The target was the type I-F CRISPR-associated endoribonuclease Cas6/Csy4 from Desulfovibrio.

Target sequence: MMPRVYFDIEAVVAVEDTGMSAPVLRGRMLALLHPLFAAKPHTYALAIPAGRQAFCDKGGGMVRIFASDREDLDALAASLAQLPWMRDYARLHYPVTVSEDYGGAWVAFRRYRIPTLKSDRKTGAEAGQLRQRRILGMQKEKMDYFVVNSRSTGQHFTLAVRRESGTPPQAECLPNSYGLCSAHNLFCVPDLP

Starting minibinder sequence: MKRLETPNYRFIFNYAKSSSKAGRKAAKIWLKESIKLLEKGKTAKLDGKKVTAKELKKILKEV

Predicted complex (target, then binder):
Amino acid sequence: MMPRVYFDIEAVVAVEDTGMSAPVLRGRMLALLHPLFAAKPHTYALAIPAGRQAFCDKGGGMVRIFASDREDLDALAASLAQLPWMRDYARLHYPVTVSEDYGGAWVAFRRYRIPTLKSDRKTGAEAGQLRQRRILGMQKEKMDYFVVNSRSTGQHFTLAVRRESGTPPQAECLPNSYGLCSAHNLFCVPDLP
Amino acid sequence: MKRLETPNYRFIFNYAKSSSKAGRKAAKIWLKESIKLLEKGKTAKLDGKKVTAKELKKILKEV
Repeated sequence: MMPRVYFDIEAVVAVEDTGMSAPVLRGRMLALLHPLFAAKPHTYALAIPAGRQAFCDKGGGMVRIFASDREDLDALAASLAQLPWMRDYARLHYPVTVSEDYGGAWVAFRRYRIPTLKSDRKTGAEAGQLRQRRILGMQKEKMDYFVVNSRSTGQHFTLAVRRESGTPPQAECLPNSYGLCSAHNLFCVPDLP
Repeated sequence: MKRLETPNYRFIFNYAKSSSKAGRKAAKIWLKESIKLLEKGKTAKLDGKKVTAKELKKILKEV
């Protein structure tokens, strides 16, 4: 894919008290997006708009979804419209085309891995120390993160996302099933406000 | 967990008028849900103007 068009999804934190933290609320949004991204491999890239630090501190936050073609965003919007949570807690924004002469910043989004407590029993104490160091690193860099709760598996995990400045892609971008860069496919998207 | 009472009507109306079949499908779903909420006595505004179930039903017929 190439990042030619995008729309934003705003997680609406409490006009009323929901009892959920902002990272958990946006983690629910990511959990709903993940199977839709997985159904169309390498089609959707996830970004966090420039200056939207709400993921780190307060508020529900905003995610930006890039695609090559408008039709892919329209199809995603139709799928999201069928989800009661999206109708209740998310505001979808109408798609926007990236200018062909866009001359602004470019940014990559990579998963910053935080080890789970289910790591190798032989290294249990060492895995706990590594986990603590990674959490502190996430906090020091003020990374955006999602707290994902899977009801089907009972798994709880933190997906932290690191921003890295870069250059326009010269080859096809291959986002993973979370819309992020992988170890073998680093790509940048426009860092629009 | 409480539901959002006012959906993004600008998003809904822009898709309802679009040439995109998938976009119009999304708009139809959102319109039907919004009509239900308005008929139950919920209120909604776009740019300070009240949105009515009658107005949304007219748009839904034309999508």

All structures and effects on binding described here were predicted computationally, and none was measured in the laboratory.

The first mutant, A26M, lengthened an alanine in binder helix 2 that rested against target A77 and A78. The calculation was essentially indifferent, and the starting design remained the reference, the best design so far. The methionine lay against target A78 and A81 in a shifted pose, while binder A22 and I29 lost their packing. The longer side chain apparently traded one set of contacts for another.

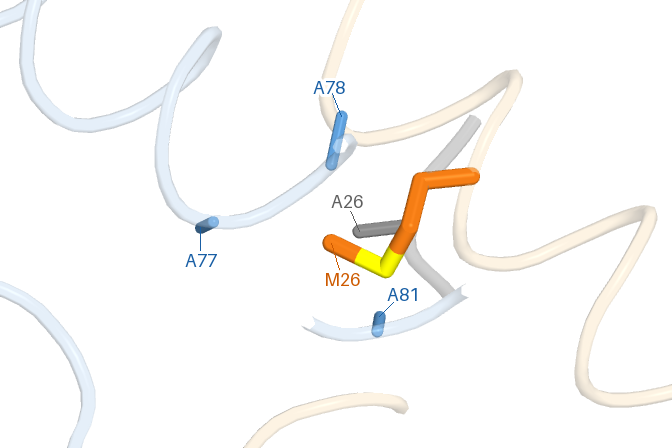
A26M beside target A77, A78 and A81, with the old side chain in gray, the new one in orange and target residues in blue. These views use one predicted model apiece and draw its polar contacts as dashes; a bond that most other predictions lack is treated as absent in the text.

M1Y/T6Y/N14Y altered the binder's N-terminal loop and helix 1. M1 had touched target M20 and Y89, the T6 backbone had hydrogen-bonded to target R91, and N14 had leaned on target Y94. The mutant was strongly disfavored by the calculation. It could not be placed reliably on the target; the added rings may have crowded the interface, but none could be blamed individually.

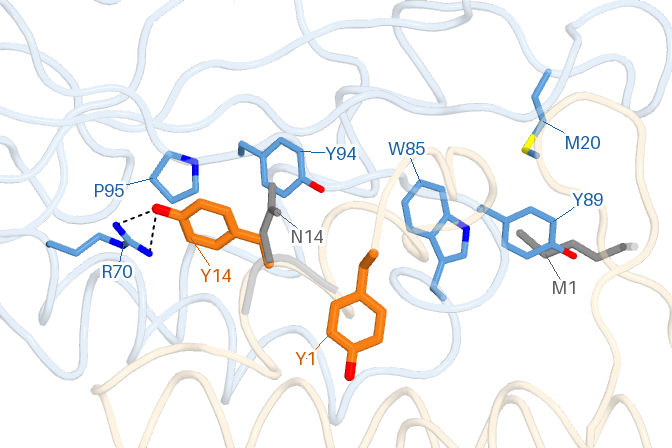
N14Y and M1Y among target M20, R70, W85, Y89, Y94 and P95.

G23R replaced a helix 2 glycine that only grazed target D74. Binding was predicted to diminish sharply, and no dependable pose emerged. Although arginine can pair with aspartate, this position probably lacked room for it.

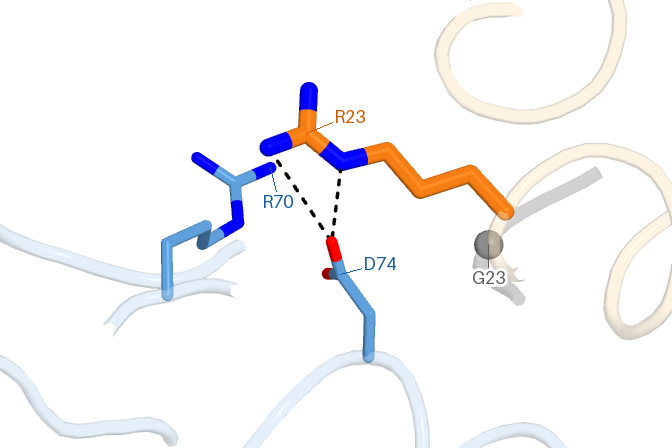
G23R near target R70 and D74.

In K2N/F11V/E33L, loop residue K2 had contacted target E16, F11 in helix 1 had nestled against target A77, L92 and H93, and E33 in helix 2 had met target R87. The calculation disfavored the combination. L33 kept its partner, but N2 merely brushed target R91, V11 reached only target H93 and Y94, and the shifted binder lost hydrogen bonds from N8 and Y15. Valine may have underfilled the ring's site, although its effect was not isolated.

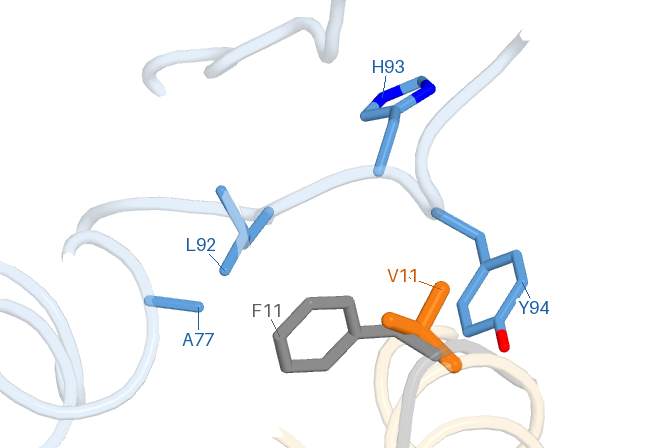
F11V with target A77, L92, H93 and Y94.

N8T changed a loop asparagine that lay against target R91 and hydrogen-bonded to the backbone of target L92. It was predicted to boost binding and became the reference. Threonine made only glancing contact with target A90, R91 and L92, while binder P7 settled against target H93 and binder R3 lost its packing with target D88. These contacts did not clearly explain the gain.

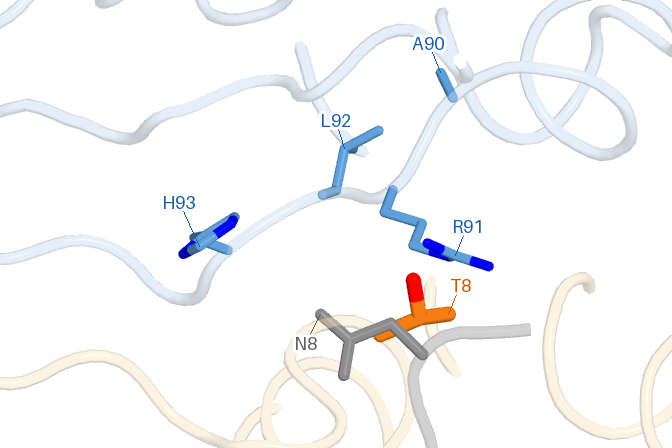
N8T alongside target A90, R91, L92 and H93.

A26V introduced a branched side chain where helix 2 met target A77 and A78. A large loss of binding was predicted. Valine kept both partners, but the pose moved, separating binder F11 from target A77 and H93 and binder P7 from H93. In this background, the rigid bulk seemed to be accommodated at the expense of packing elsewhere.

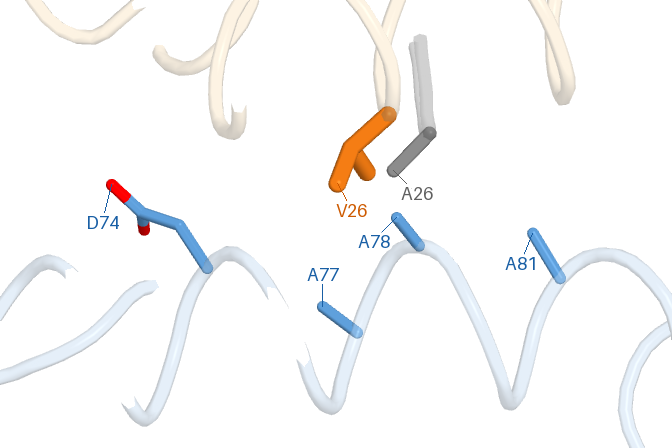
A26V facing target D74, A77, A78 and A81.

T8R/F11Y/Y15L changed the lightly engaged T8 and both interface aromatics of helix 1. F11 had covered target A77, L92 and H93, while Y15 had hydrogen-bonded to target D74 and lain across D74, A77, Y94 and P95. The calculation heavily disfavored this mutant. In a shifted pose, R8 bonded to the target backbone and Y11 to target D74, but L15 touched only D74, which binder S20 and A22 released. The new bonds apparently could not repay the disruption around position 15.

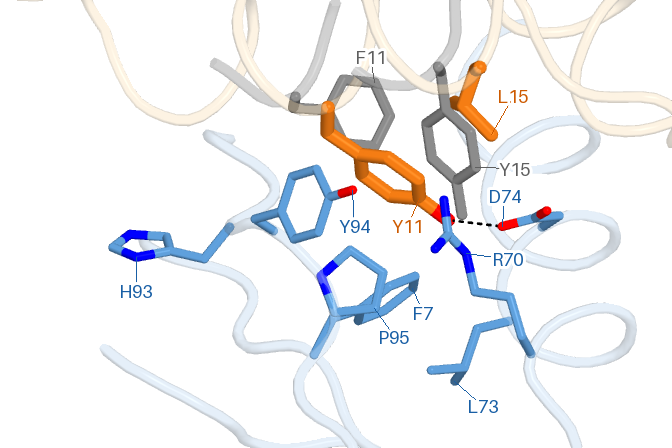
F11Y and Y15L amid target F7, R70, L73, D74, H93, Y94 and P95.

T8D put a negative charge where the loop threonine skimmed target A90, R91 and L92. It was predicted to diminish binding. Aspartate scarcely reached L92, the pose shifted, and binder P7 left target H93. A carboxylate without a partner may have been costly at this spot.

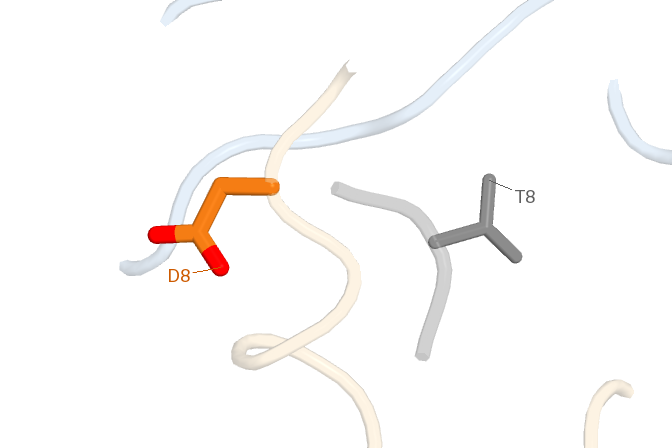
T8D, with the earlier binder superimposed on the new pose and no target residue near enough to draw.

F11Y, on its own, added a hydroxyl to the ring lying against target A77, L92 and H93. The mutation was strongly disfavored by the calculation, which gave no reliable complex. This largely nonpolar site probably could not accept a polar tip without rearranging.

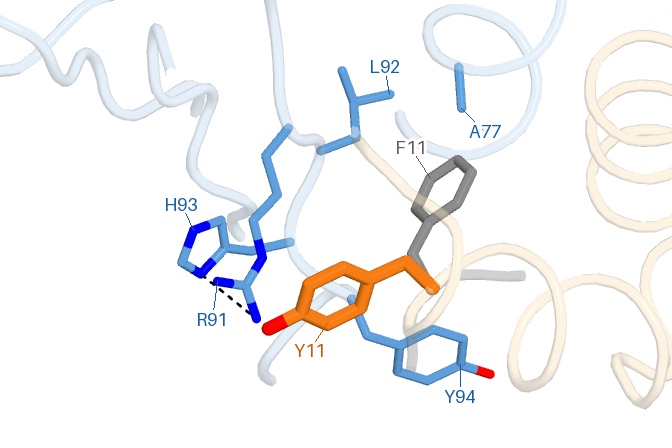
F11Y beside target A77, R91, L92, H93 and Y94.

R3Q/A22G/G23A combined a change at loop residue R3, by then without a stable partner, with two in helix 2, where A22 pressed on target D74 and G23 grazed it. Predicted binding diminished greatly. G22 and A23 made only faint contacts, and Q3 no lasting one. The displaced binder gained hydrogen bonds from Y15 and S18, but F11 lost target A77 and H93. Moving a methyl group along a closely fitted helix may have been enough to unseat it.

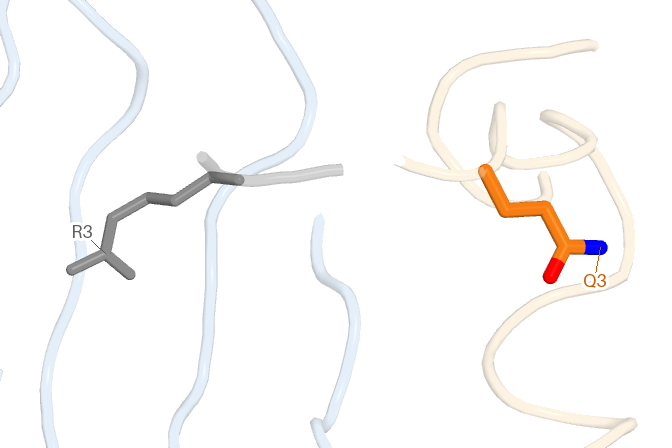
R3Q, with the earlier binder overlaid on the new pose and no target residue within drawing range.

Y15K/A26F/I29F removed the tyrosine bonded to target D74 and enlarged two helix 2 residues that faced target A77, A78 and A81. The calculation disfavored it by a wide margin. With no trustworthy pose, the cause remained uncertain; loss of the tyrosine ring and crowding against the target helix were both plausible.

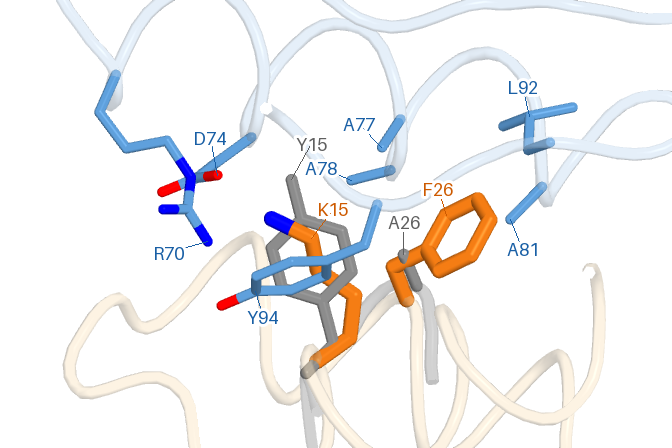
Y15K and A26F, laid onto the earlier pose, with target R70, D74, A77, A78, A81, L92 and Y94.

T6S/P7K/F11N altered loop residue T6, then lacking a steady contact, together with P7 and F11, which both touched target H93. It was predicted to diminish binding severely, and the binder found no well-defined position. Exchanging the phenyl ring for a small amide was a likely contributor, though the loop mutations could also have mattered.

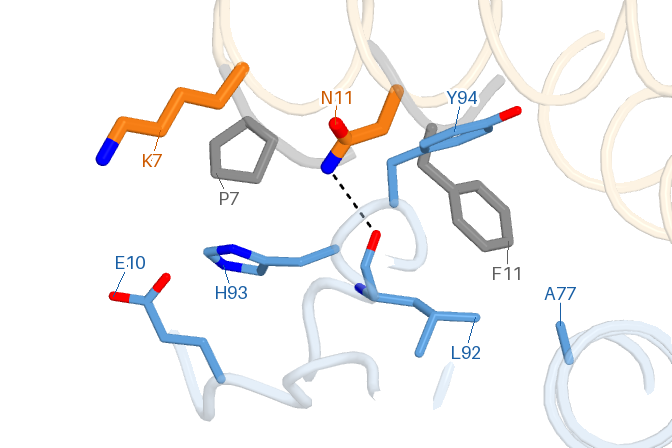
F11N and P7K with target E10, A77, L92, H93 and Y94.

Y15V shortened the helix 1 residue spanning target D74, A77, Y94 and P95. The calculation strongly disfavored it and produced no credible pose. Valine presumably could not reach across this patch, and it is also a relatively poor helix former.

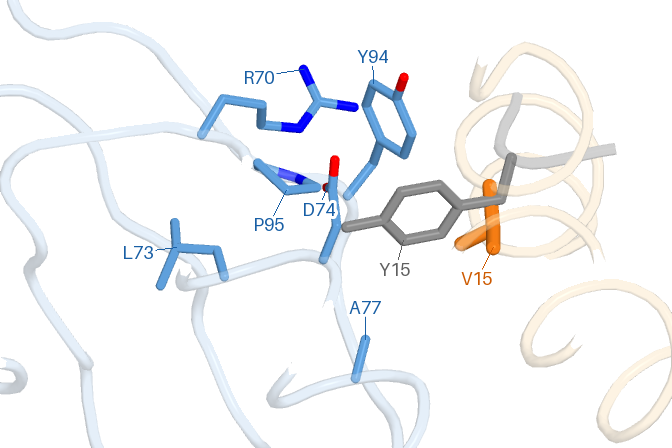
Y15V, superimposed on the earlier pose, with target R70, L73, D74, A77, Y94 and P95.

A26V/W30Y/S34V lay wholly in helix 2. A26 had faced target A77 and A78, W30 had covered target A81, R87 and L92, and S34 had no consistent partner. Favored by the calculation, this mutant became the reference. V26 kept the alanine's contacts, Y30 retained A81 and R87, and V34 stayed unengaged. Binder F11 exchanged target A77 for Y94, binder K25 reached target A78, and binder Y15 lost its hydrogen bond. Since A26V alone had been disfavored, the smaller ring at position 30 may have let the helix accommodate valine, but a contribution from S34V could not be excluded.

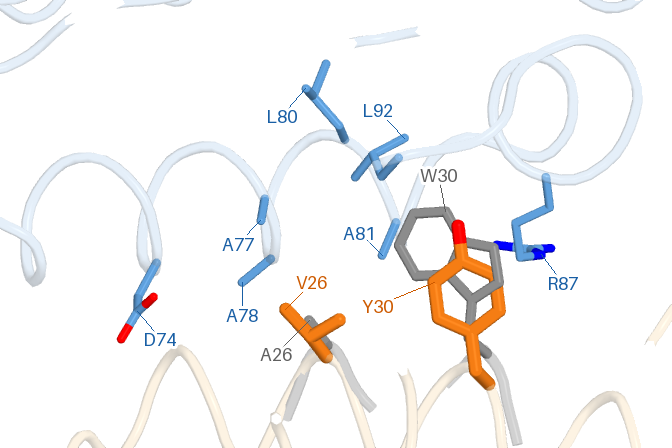
W30Y and A26V against target D74, A77, A78, L80, A81, R87 and L92.

Y15W enlarged the tyrosine, which now rested on target Y94 and P95. Binding was predicted to diminish. Tryptophan spread onto target F7, D74, A77 and H93 and hydrogen-bonded to the L92 backbone, yet binder F11 lost target H93 and Y94. The larger ring seemed to gain its contacts by competing with its neighbor.

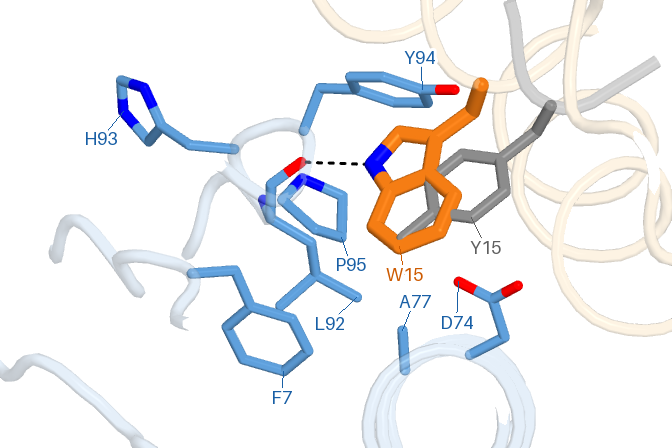
Y15W among target F7, D74, A77, L92, H93, Y94 and P95.

Y15F removed only the hydroxyl from the same ring on target Y94 and P95. The calculation disfavored it strongly. Phenylalanine kept both contacts and added target A77, while binder F11 lost target Y94 and binder K25 lost target A78. The hydroxyl thus appeared important, although the contacts did not explain so large an effect, since its bond to target D74 was absent from this reference.

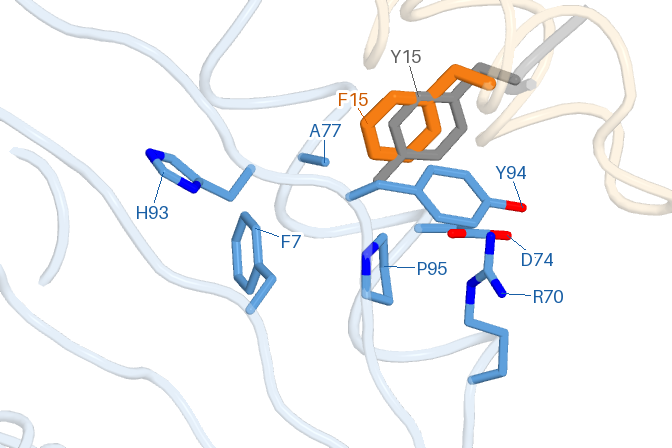
Y15F with target F7, R70, D74, A77, H93, Y94 and P95.

K2E/Y30W/E33D changed the now unengaged loop residue K2, along with Y30 on target A81 and R87 and E33 on R87. A steep fall in binding was predicted. W30 added target M86 and L92, and D33 formed a salt bridge with R87, but binder M1 lost a backbone hydrogen bond to target D88 and binder F11 left target H93. This was consistent with tryptophan suiting V26 poorly, although either acidic substitution could have been responsible.

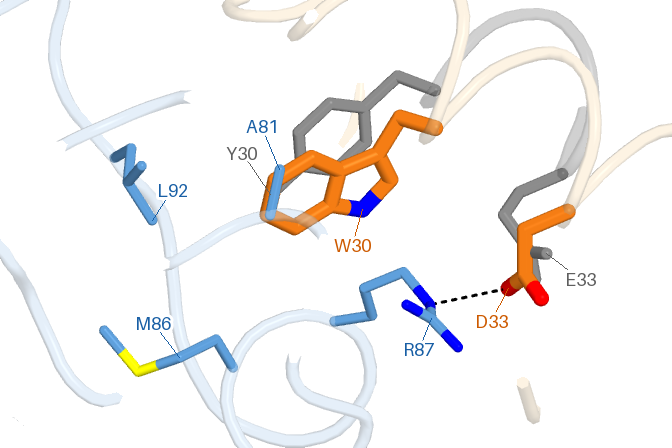
Y30W and E33D beside target A81, M86, R87 and L92.

T8N restored the original loop residue where threonine no longer held a steady contact. The reversion was predicted to boost binding and was kept. N8 lay against target R91 and hydrogen-bonded to target H93. The backbone of binder K2 also bonded to target D88, binder R3 formed a salt bridge with target E16, and binder Y15 regained its bond to target D74. The preference at position 8 had reversed, presumably because the altered helix 2 changed how the loop met the target.

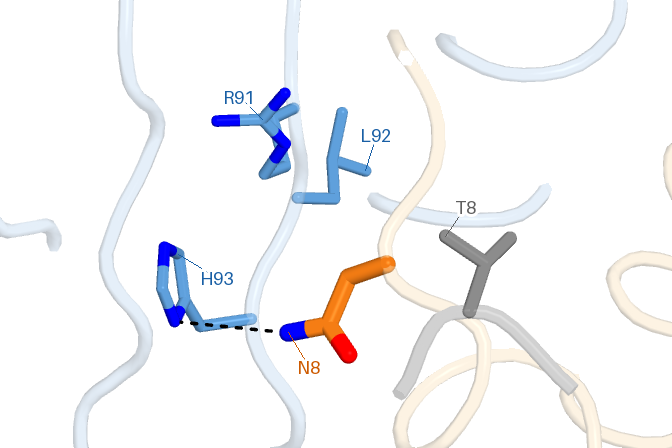
T8N next to target R91, L92 and H93.

The best design overall therefore differed from the start only by A26V/W30Y/S34V. The calculation strongly favored it over the starting design and modelled its interface with confidence.

Final sequence: MKRLETPNYRFIFNYAKSSSKAGRKVAKIYLKEVIKLLEKGKTAKLDGKKVTAKELKKILKEV

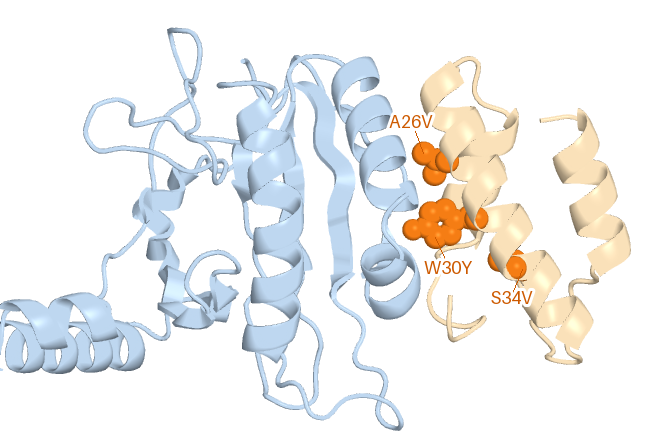
The whole final complex, with the target in pale blue, the binder in pale orange and side chains that differ from the start as orange spheres.

Against this target, the predictions favored an interface built on two binder aromatics: phenylalanine at position 11 against target L92, H93 and Y94, and tyrosine at position 15 spanning target D74, A77, Y94 and P95. Every mutant replacing either was disfavored, even when it added contacts. Along helix 2, they favored keeping the small A22 and G23 near target D74, aliphatic V26 and I29 over target A77, A78 and A81, and Y30 and E33 against target R87, with V26 favored only alongside Y30 and V34. In that setting, the N-terminal loop fared best with asparagine at position 8, supported by backbone hydrogen bonds to target D88 and R91 and a salt bridge to target E16. The predictions argued against bulk at position 23, charge at position 8, and changes that pulled F11 away from target H93.